Nanobody variants against a polyhydroxyalkanoic acid system protein

The target was a polyhydroxyalkanoic acid system protein from Gammaproteobacteria.

Target sequence: MATVDITREHSLGKEKAKEQAQLMADKLAQKLDAKCAWEGDVLTFKRSGADGAVHVSDSDVRVVVKLGMMLTPMAGMVKGEIDKALQKYLA

Starting nanobody, numbered sequentially along the chain: EVQLVESGGGLVQPGGSLRLSCAASGWLMWLFFHSWVRQAPGKGLEWIGRILPAGQTSYNPSLKSLVTISRDNSKNTLYLQMNSLRAEDTATYYCARATEPSEDPGEALDIWGQGTTVTVSS

This is the structural model for those sequences.
């Protein structure tokens, strides 16, 4: 099992960052075929073989994805996709 | 929108070779399992093989010497190379997505392409 854990700083403030996180999550959920739900300032998503959470604060966003056995070898590529998404939506 | 589109089918002579393509839209192929399946006229579905997220492949033992599955992640495209084709390989060939490993055609396959037809004839 592998965990991808990435934090990106932002200066958007929490409410704007949550808006951008929702846009990012809409795109990623489609690509991953995942179900998403907000619990406060945390956006969770789940699919077969992966669970994730996006933690939104006033000054940063932390994305944590836990990969099952079959996706563990792809952790580097998953990190790359998350980095690109964070750069696009929270730059 | 999510879809798989096969291409590359056609008429080929016995002993010939053919490479089929399957382009995916709407997801990243390297996050899923993908399979090739075929259906000969009047027959049921026959599983050919699959490719895992990390690129490992497994094949129907009866077809293993004839086929090779590969994937180009940058083009989000799956390939089926077929060699030494025989008349009995005449079929419609489908690619399909799965979220879990399966060797049973149709089991755990949630998105299918429309198929591409291969005819092996003199």
């Amino acid at each position: 099992m592998a965990t991808v854990d990435i934090t990106r700083e932002h200066s958007l403030g929490k409410e704007k960052a949550k808006e951008q996180a929702q846009l990012m999550a809409d795109k990623l959920a489609q690509k991953l075929d995942a179900k998403c739900a907000w619990e406060g300032d945390v956006l969770t998503f789940k699919r077969s073989g992966a669970d994730g959470a996006v933690h939104v604060s006033d000054s940063d966003v932390r994305v944590v994805v836990k990969l099952g056995m079959m996706l563990t070898p792809m952790a580097g590529m998953v990190k790359g996709e998350i980095d690109k998404a964070l750069q696009k939506y929270l730059a | 929108e999510v879809q798989l589109v096969e291409s590359g089918g056609g008429l080929v002579q016995p002993g010939g070779s053919l490479r089929l393509s399957c382009a995916a839209s709407g997801w990243l192929m390297w996050l899923f399992f993908h399979s090739w399946v075929r259906q000969a006229p009047g027959k049921g579905l026959e599983w050919i093989g699959r490719i895992l997220p990390a690129g490992q492949t497994s094949y129907n033992p009866s077809l293993k010497s004839l086929v090779t599955i590969s994937r180009d992640n940058s083009k989000n495209t799956l390939y089926l190379q077929m060699n030494s084709l025989r008349a009995e390989d005449t079929a419609t060939y489908y690619c399909a997505r799965a979220t879990e490993p399966s060797e049973d055609p149709g089991e755990a396959l949630d998105i299918w392409g429309q198929g591409t037809t291969v005819t092996v004839s003199s």

All structures and effects on binding described here were computed predictions, not measurements.

1. The first change was p.Trp30Val in the binder's CDR1, where the tryptophan lay against target Met74, Met77, Val78 and Glu81. It was predicted to be very harmful compared with the starting design. No reliable binding pose emerged, probably because a short, branched valine could not cover the largely hydrophobic patch that the indole ring had spanned.

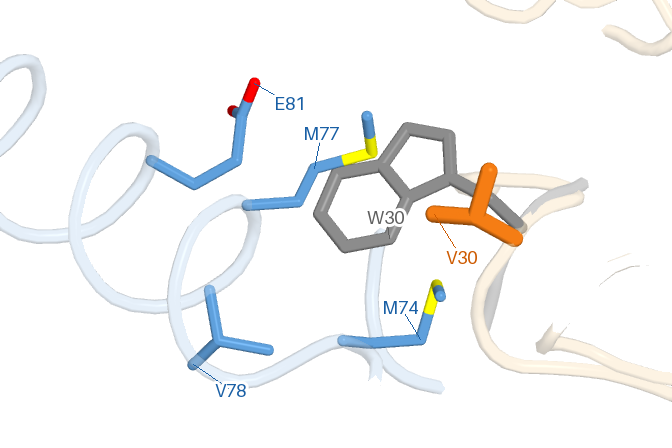
Close-up of p.Trp30Val with target Met74, Met77, Val78 and Glu81, showing the old side chain in gray, the new one in orange and target residues in blue. The close-ups each come from a single predicted structure, whose polar contacts are dashed; the discussion ignores those that don't recur across predictions.

2. Again from the starting design, p.Trp30Tyr + p.Phe32Gln replaced the same tryptophan along with a phenylalanine that touched target Leu32 and Asp33. The pair was predicted to be severely harmful, and the nanobody could not be placed with confidence. A smaller ring and a polar amide may each have given up hydrophobic contact, but this round could not divide the blame.

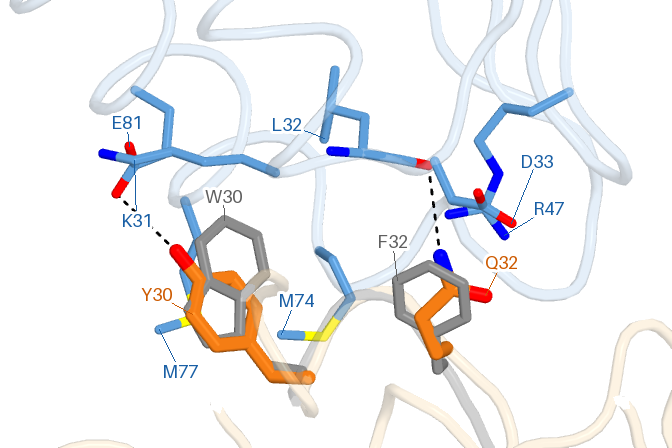
The changes p.Trp30Tyr + p.Phe32Gln, with target Leu32, Asp33, Met74, Met77 and Glu81.

3. Next came p.Leu28Phe, at a CDR1 leucine that rested against target Glu81. This was predicted to be helpful, and the variant became the best design so far. Binder Phe28 kept the Glu81 contact, added one with target Lys31 and formed a backbone-to-backbone hydrogen bond with that lysine, while binder Val2 gained contact with target Gln30. The larger ring probably bridged the aliphatic stems of the two charged residues, steadying the loop where the backbones could pair.

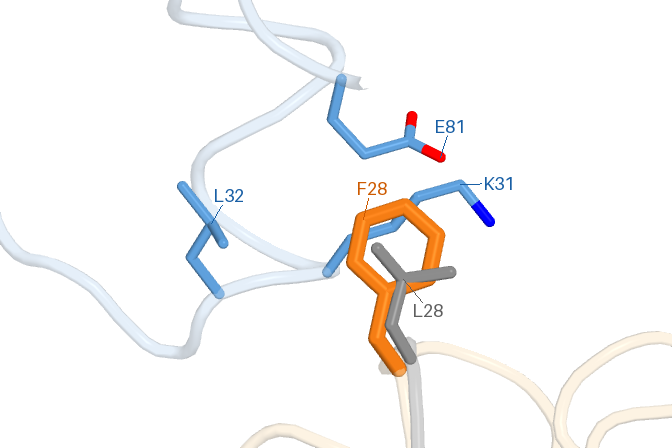
The change p.Leu28Phe beside target Lys31, Leu32 and Glu81.

4. With Phe28 carried forward, p.Trp27Gln + p.Trp30Ile exchanged two CDR1 tryptophans. The first had leaned on target Lys31, and the second had covered Met74, Met77, Val78 and Glu81. The combination was predicted to be very harmful. It gave no dependable pose to inspect, though losing two broad rings plausibly removed much of the loop's packing surface.

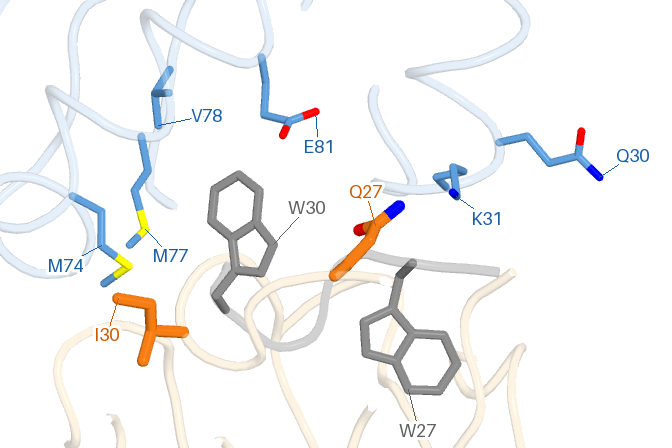
View of p.Trp27Gln + p.Trp30Ile with target Gln30, Lys31, Met74, Met77, Val78 and Glu81.

5. In CDR3, p.Glu100Ser replaced a glutamate that had no consistent contact with the target. The change was predicted to be harmless but brought no gain, so it was not kept. Serine found no partner either, which probably explained the indifference. A contact between binder framework residue Asn73 and target Met77 disappeared at no apparent cost.

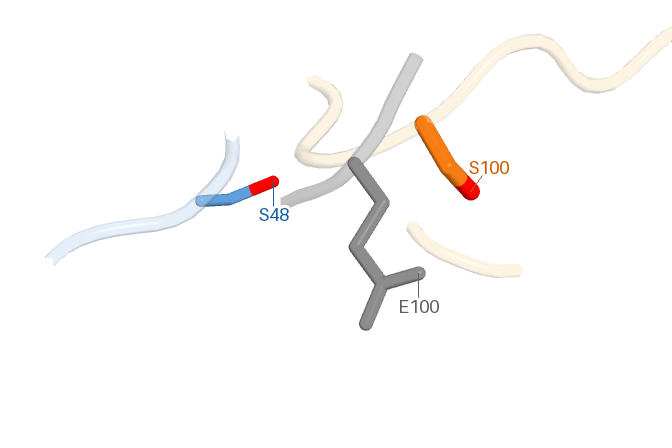
The change p.Glu100Ser near target Ser48.

6. This round tried p.Phe28Pro, where the phenylalanine touched target Lys31 and Glu81 and shared a backbone hydrogen bond with Lys31. Proline was predicted to be highly harmful, leaving no trustworthy model of the complex. It lacks both an aromatic ring and a backbone NH, and it restricts the chain's shape, so it may have disturbed packing and backbone pairing together.

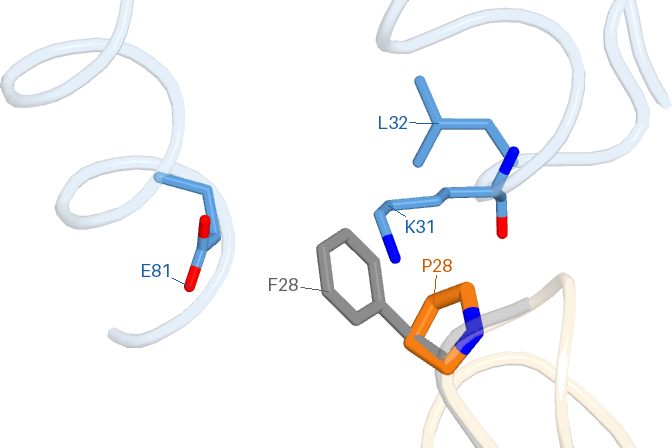
The p.Phe28Pro variant laid onto the earlier design's pose, with target Lys31, Leu32 and Glu81.

7. The CDR2 change p.Ser58Asp altered a serine with no stable target contact. It was predicted to be helpful and joined Phe28 in the best design so far. The aspartate made no lasting contact either, and binder Val2 lost its contact with target Gln30. The contacts did not explain this improvement.

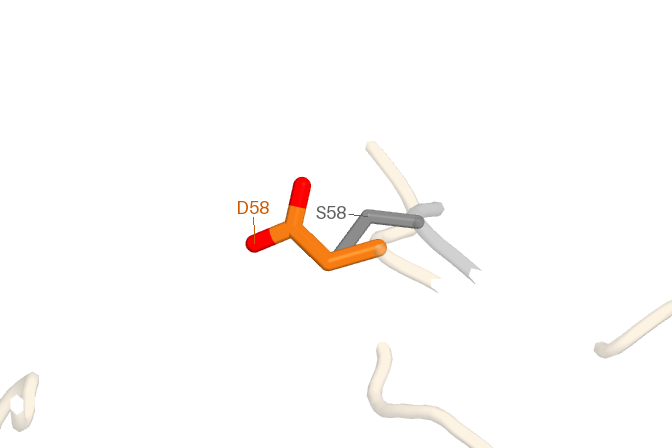
The change p.Ser58Asp, with no target residue close enough to be drawn.

8. Back in CDR1, p.Leu31Tyr replaced a leucine that sat against target Leu32 and Leu71 and made a backbone hydrogen bond to target Arg47. The predicted effect was very harmful, and the binding position became uncertain. A longer, rigid side chain with a polar tip probably fitted poorly against the two target leucines.

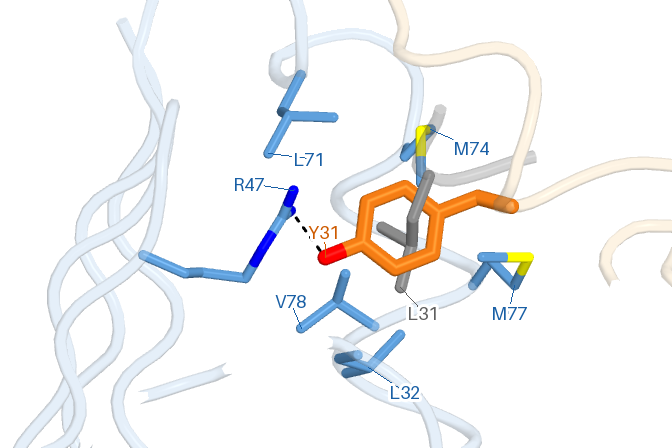
Close-up of p.Leu31Tyr among target Leu32, Arg47, Leu71 and Met74.

9. The pair p.Pro53Val + p.Ala54Leu changed adjacent CDR2 residues that touched target Leu71 and Pro73, respectively. Together they were predicted to be severely harmful. No convincing pose was obtained. Removing proline might have loosened the loop, or leucine might have crowded a site that suited alanine, but neither change was tested alone.

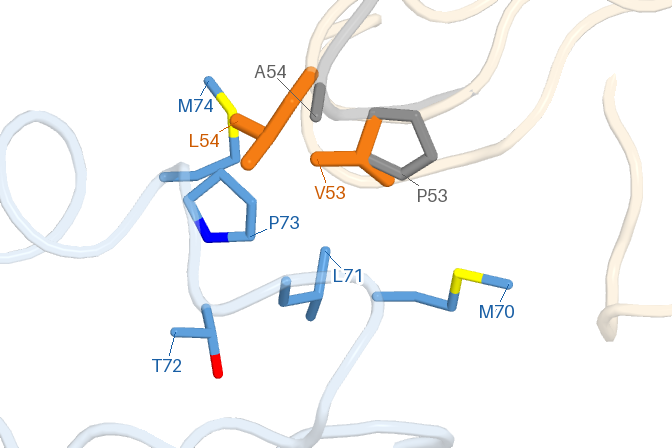
The p.Pro53Val + p.Ala54Leu variant laid onto the earlier design's pose, with target Met70, Leu71, Pro73 and Met74.

10. With p.Arg97Tyr, a CDR3 arginine that formed a salt bridge to target Asp33 became a neutral aromatic residue. This was predicted to be very harmful, and the complex could not be modelled reliably. Losing the charge pair was the likely cause, especially as binder Asp110 had also been close to target Asp33, where the arginine may have offset the repulsion.

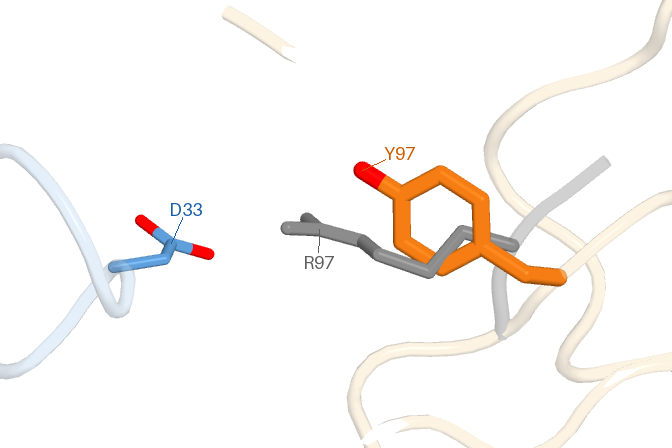
The change p.Arg97Tyr beside target Asp33.

11. The changes p.Phe33Leu + p.Thr99Phe involved both CDR1 and CDR3. Binder Phe33 had contacted target Met70, whereas binder Thr99 only grazed target Asp33, Arg47 and Ser48. The pair was predicted to be helpful, and both changes entered the best design so far. Phe99 now packed against those same target residues, while Leu33 had no persistent partner. Target Met70 lost its contact with binder Leu52 but was met by binder Pro53 and Pro101. The new ring plausibly filled space that threonine had left open, although the gain could not be assigned to either change alone.

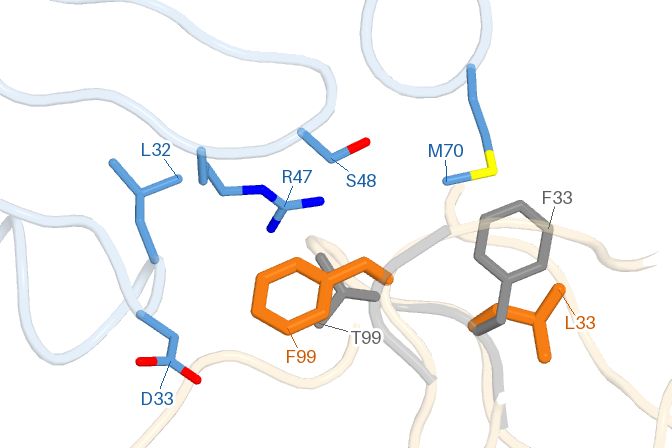
View of p.Phe33Leu + p.Thr99Phe with target Asp33, Arg47, Ser48 and Met70.

12. Then p.Phe99Tyr added a hydroxyl to the ring lying against target Asp33, Arg47 and Ser48. It was predicted to be harmful, so phenylalanine stayed. Tyrosine still lay against Arg47 and Ser48 but traded its packing with Asp33 for a hydrogen bond. That bond may not have repaid the cost of stripping water from the polar groups.

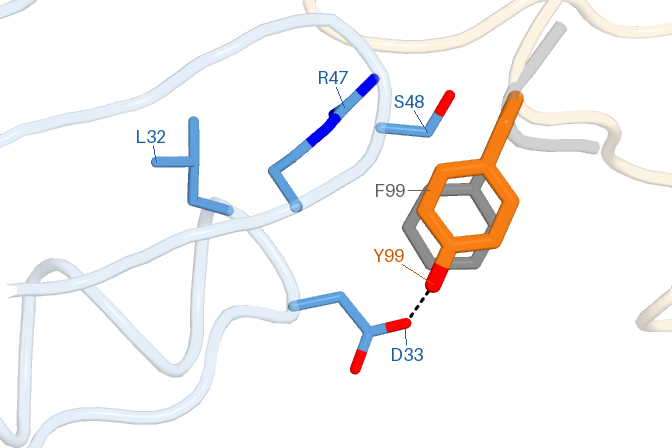
The change p.Phe99Tyr with target Leu32, Asp33, Arg47 and Ser48.

13. In p.Phe28Asn + p.Phe99Met, the first ring had engaged target Lys31 and Glu81, and the second target Asp33, Arg47 and Ser48. Replacing both was predicted to be highly harmful. Binder Met99 kept its position's contacts and added a backbone hydrogen bond to Arg47. Binder Asn28, however, only brushed Lys31, without the backbone bond or the Glu81 contact, and binder Trp27 also came away from Lys31. This pointed toward a loosened CDR1, though the methionine could have contributed.

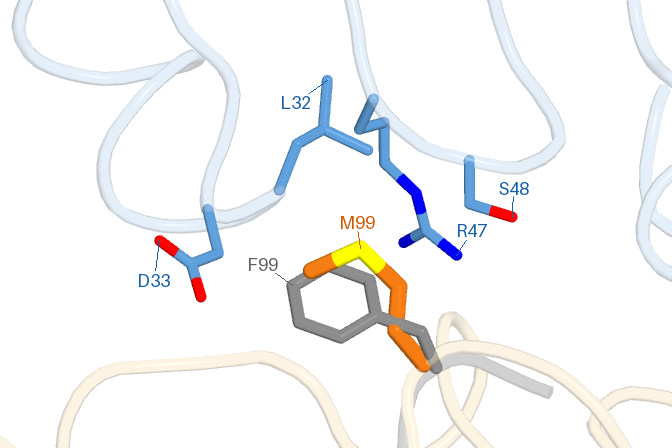
Close-up of p.Phe99Met with target Leu32, Asp33, Arg47 and Ser48.

14. This round combined p.Trp30Phe + p.Ala98Gly. The tryptophan covered target Met74, Met77, Val78 and Glu81, while the CDR3 alanine had no regular target contact. The result was predicted to be harmful. Binder Phe30 held the methionines and Glu81 but missed Val78, and Gly98 gained no contact. The smaller ring's shorter reach was a plausible cause, as was added flexibility from glycine.

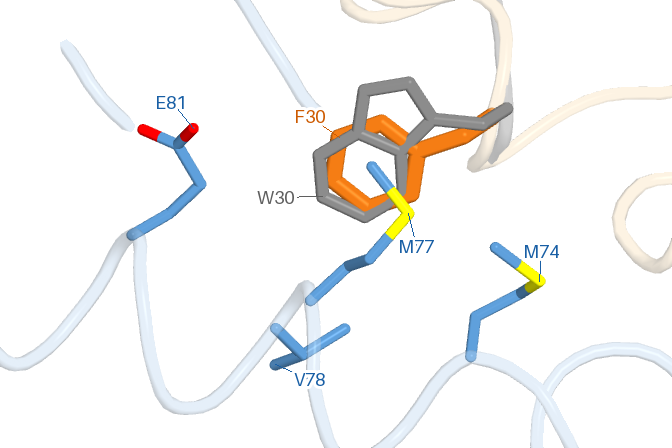
The change p.Trp30Phe against target Met74, Met77, Val78 and Glu81.

15. The pair p.Trp27Phe + p.Trp30Phe replaced the tryptophan on target Lys31 and the one on target Met74, Met77, Val78 and Glu81. It too was predicted to be harmful relative to the best design so far. Binder Phe27 preserved the Lys31 contact, but Phe30 again fell short of Val78. The repeated loss suggested that ring size mattered at position 30, without clearing the other change.

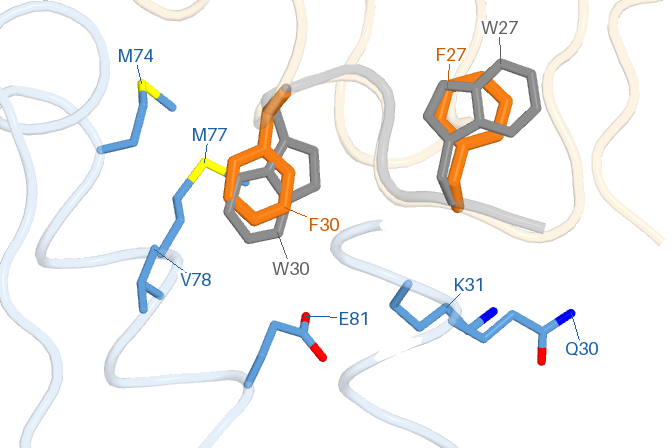
View of p.Trp27Phe + p.Trp30Phe with target Lys31, Met74, Met77, Val78 and Glu81.

16. With p.Phe28Trp + p.Trp30Ile, the ring on target Lys31 and Glu81 grew while the side chain on target Met74, Met77, Val78 and Glu81 shrank. The predicted effect was severely harmful. Binder Trp28 retained the old contacts, including the backbone bond, and reached Met77, while binder Leu31 picked up Met74. Ile30 touched only the methionines. Extra contacts nearby apparently could not substitute for the indole at position 30, although Trp28 may have carried its own cost.

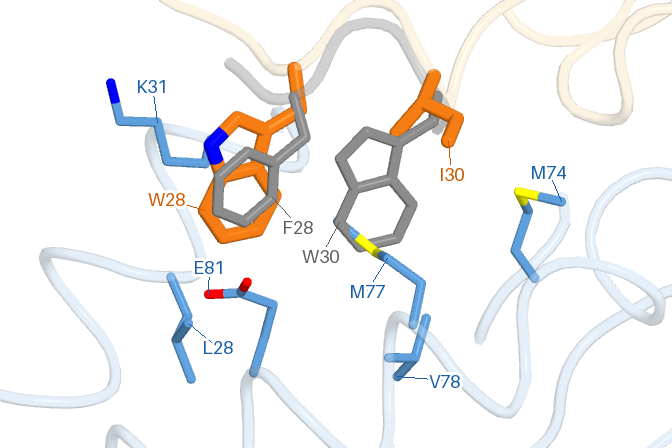
The changes p.Phe28Trp + p.Trp30Ile with target Lys31, Met74, Met77, Val78 and Glu81.

17. The change p.Trp30Tyr was made alone, at the tryptophan spanning target Met74, Met77, Val78 and Glu81. Tyrosine was predicted to be harmful and was not kept. It contacted the methionines but lost Val78 and Glu81, suggesting that a single ring with a polar tip could not cover the whole patch.

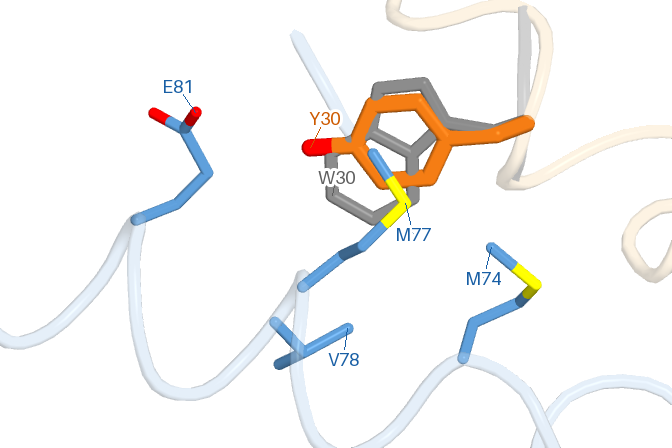
Close-up of p.Trp30Tyr with target Met74, Met77, Val78 and Glu81.

The best design overall came from round 11 and carried p.Leu28Phe + p.Phe33Leu + p.Ser58Asp + p.Thr99Phe. Its predicted binding was far better than that of the starting design, and its interface was modelled with moderate confidence.

Final sequence: EVQLVESGGGLVQPGGSLRLSCAASGWFMWLFLHSWVRQAPGKGLEWIGRILPAGQTDYNPSLKSLVTISRDNSKNTLYLQMNSLRAEDTATYYCARAFEPSEDPGEALDIWGQGTTVTVSS

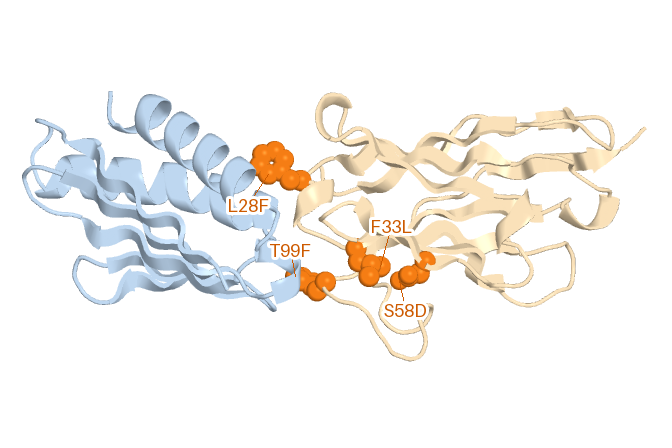
The whole final complex, with the target in pale blue, the binder in pale orange and side chains that differ from the start as orange spheres.

Against this target, the predictions favored an interface built largely on a hydrophobic, aromatic CDR1. The best-supported preference was tryptophan at binder position 30, over target Met74, Met77, Val78 and Glu81. Position 28 favored phenylalanine bridging target Lys31 and Glu81, and position 31 favored leucine over tyrosine beside target Leu32. Binder Trp27 on target Lys31, binder Phe32 on target Leu32 and Asp33, and the compact binder Pro53 and Ala54 along target Met70, Leu71 and Pro73 also looked worth keeping, though they were only changed in pairs.

In CDR3, the predictions favored a positive charge at 97 opposite target Asp33, and a plain phenyl ring at 99 against target Asp33, Arg47 and Ser48. Binder Glu100 hydrogen-bonded to target Ser48 in the final model, so its earlier tolerance of serine might not have carried over. In CDR2, Asp58 was favored for no visible reason. The changes to avoid were a smaller side chain at 30, proline or probably asparagine at 28, tyrosine at 31 or 99, and loss of the salt bridge at 97.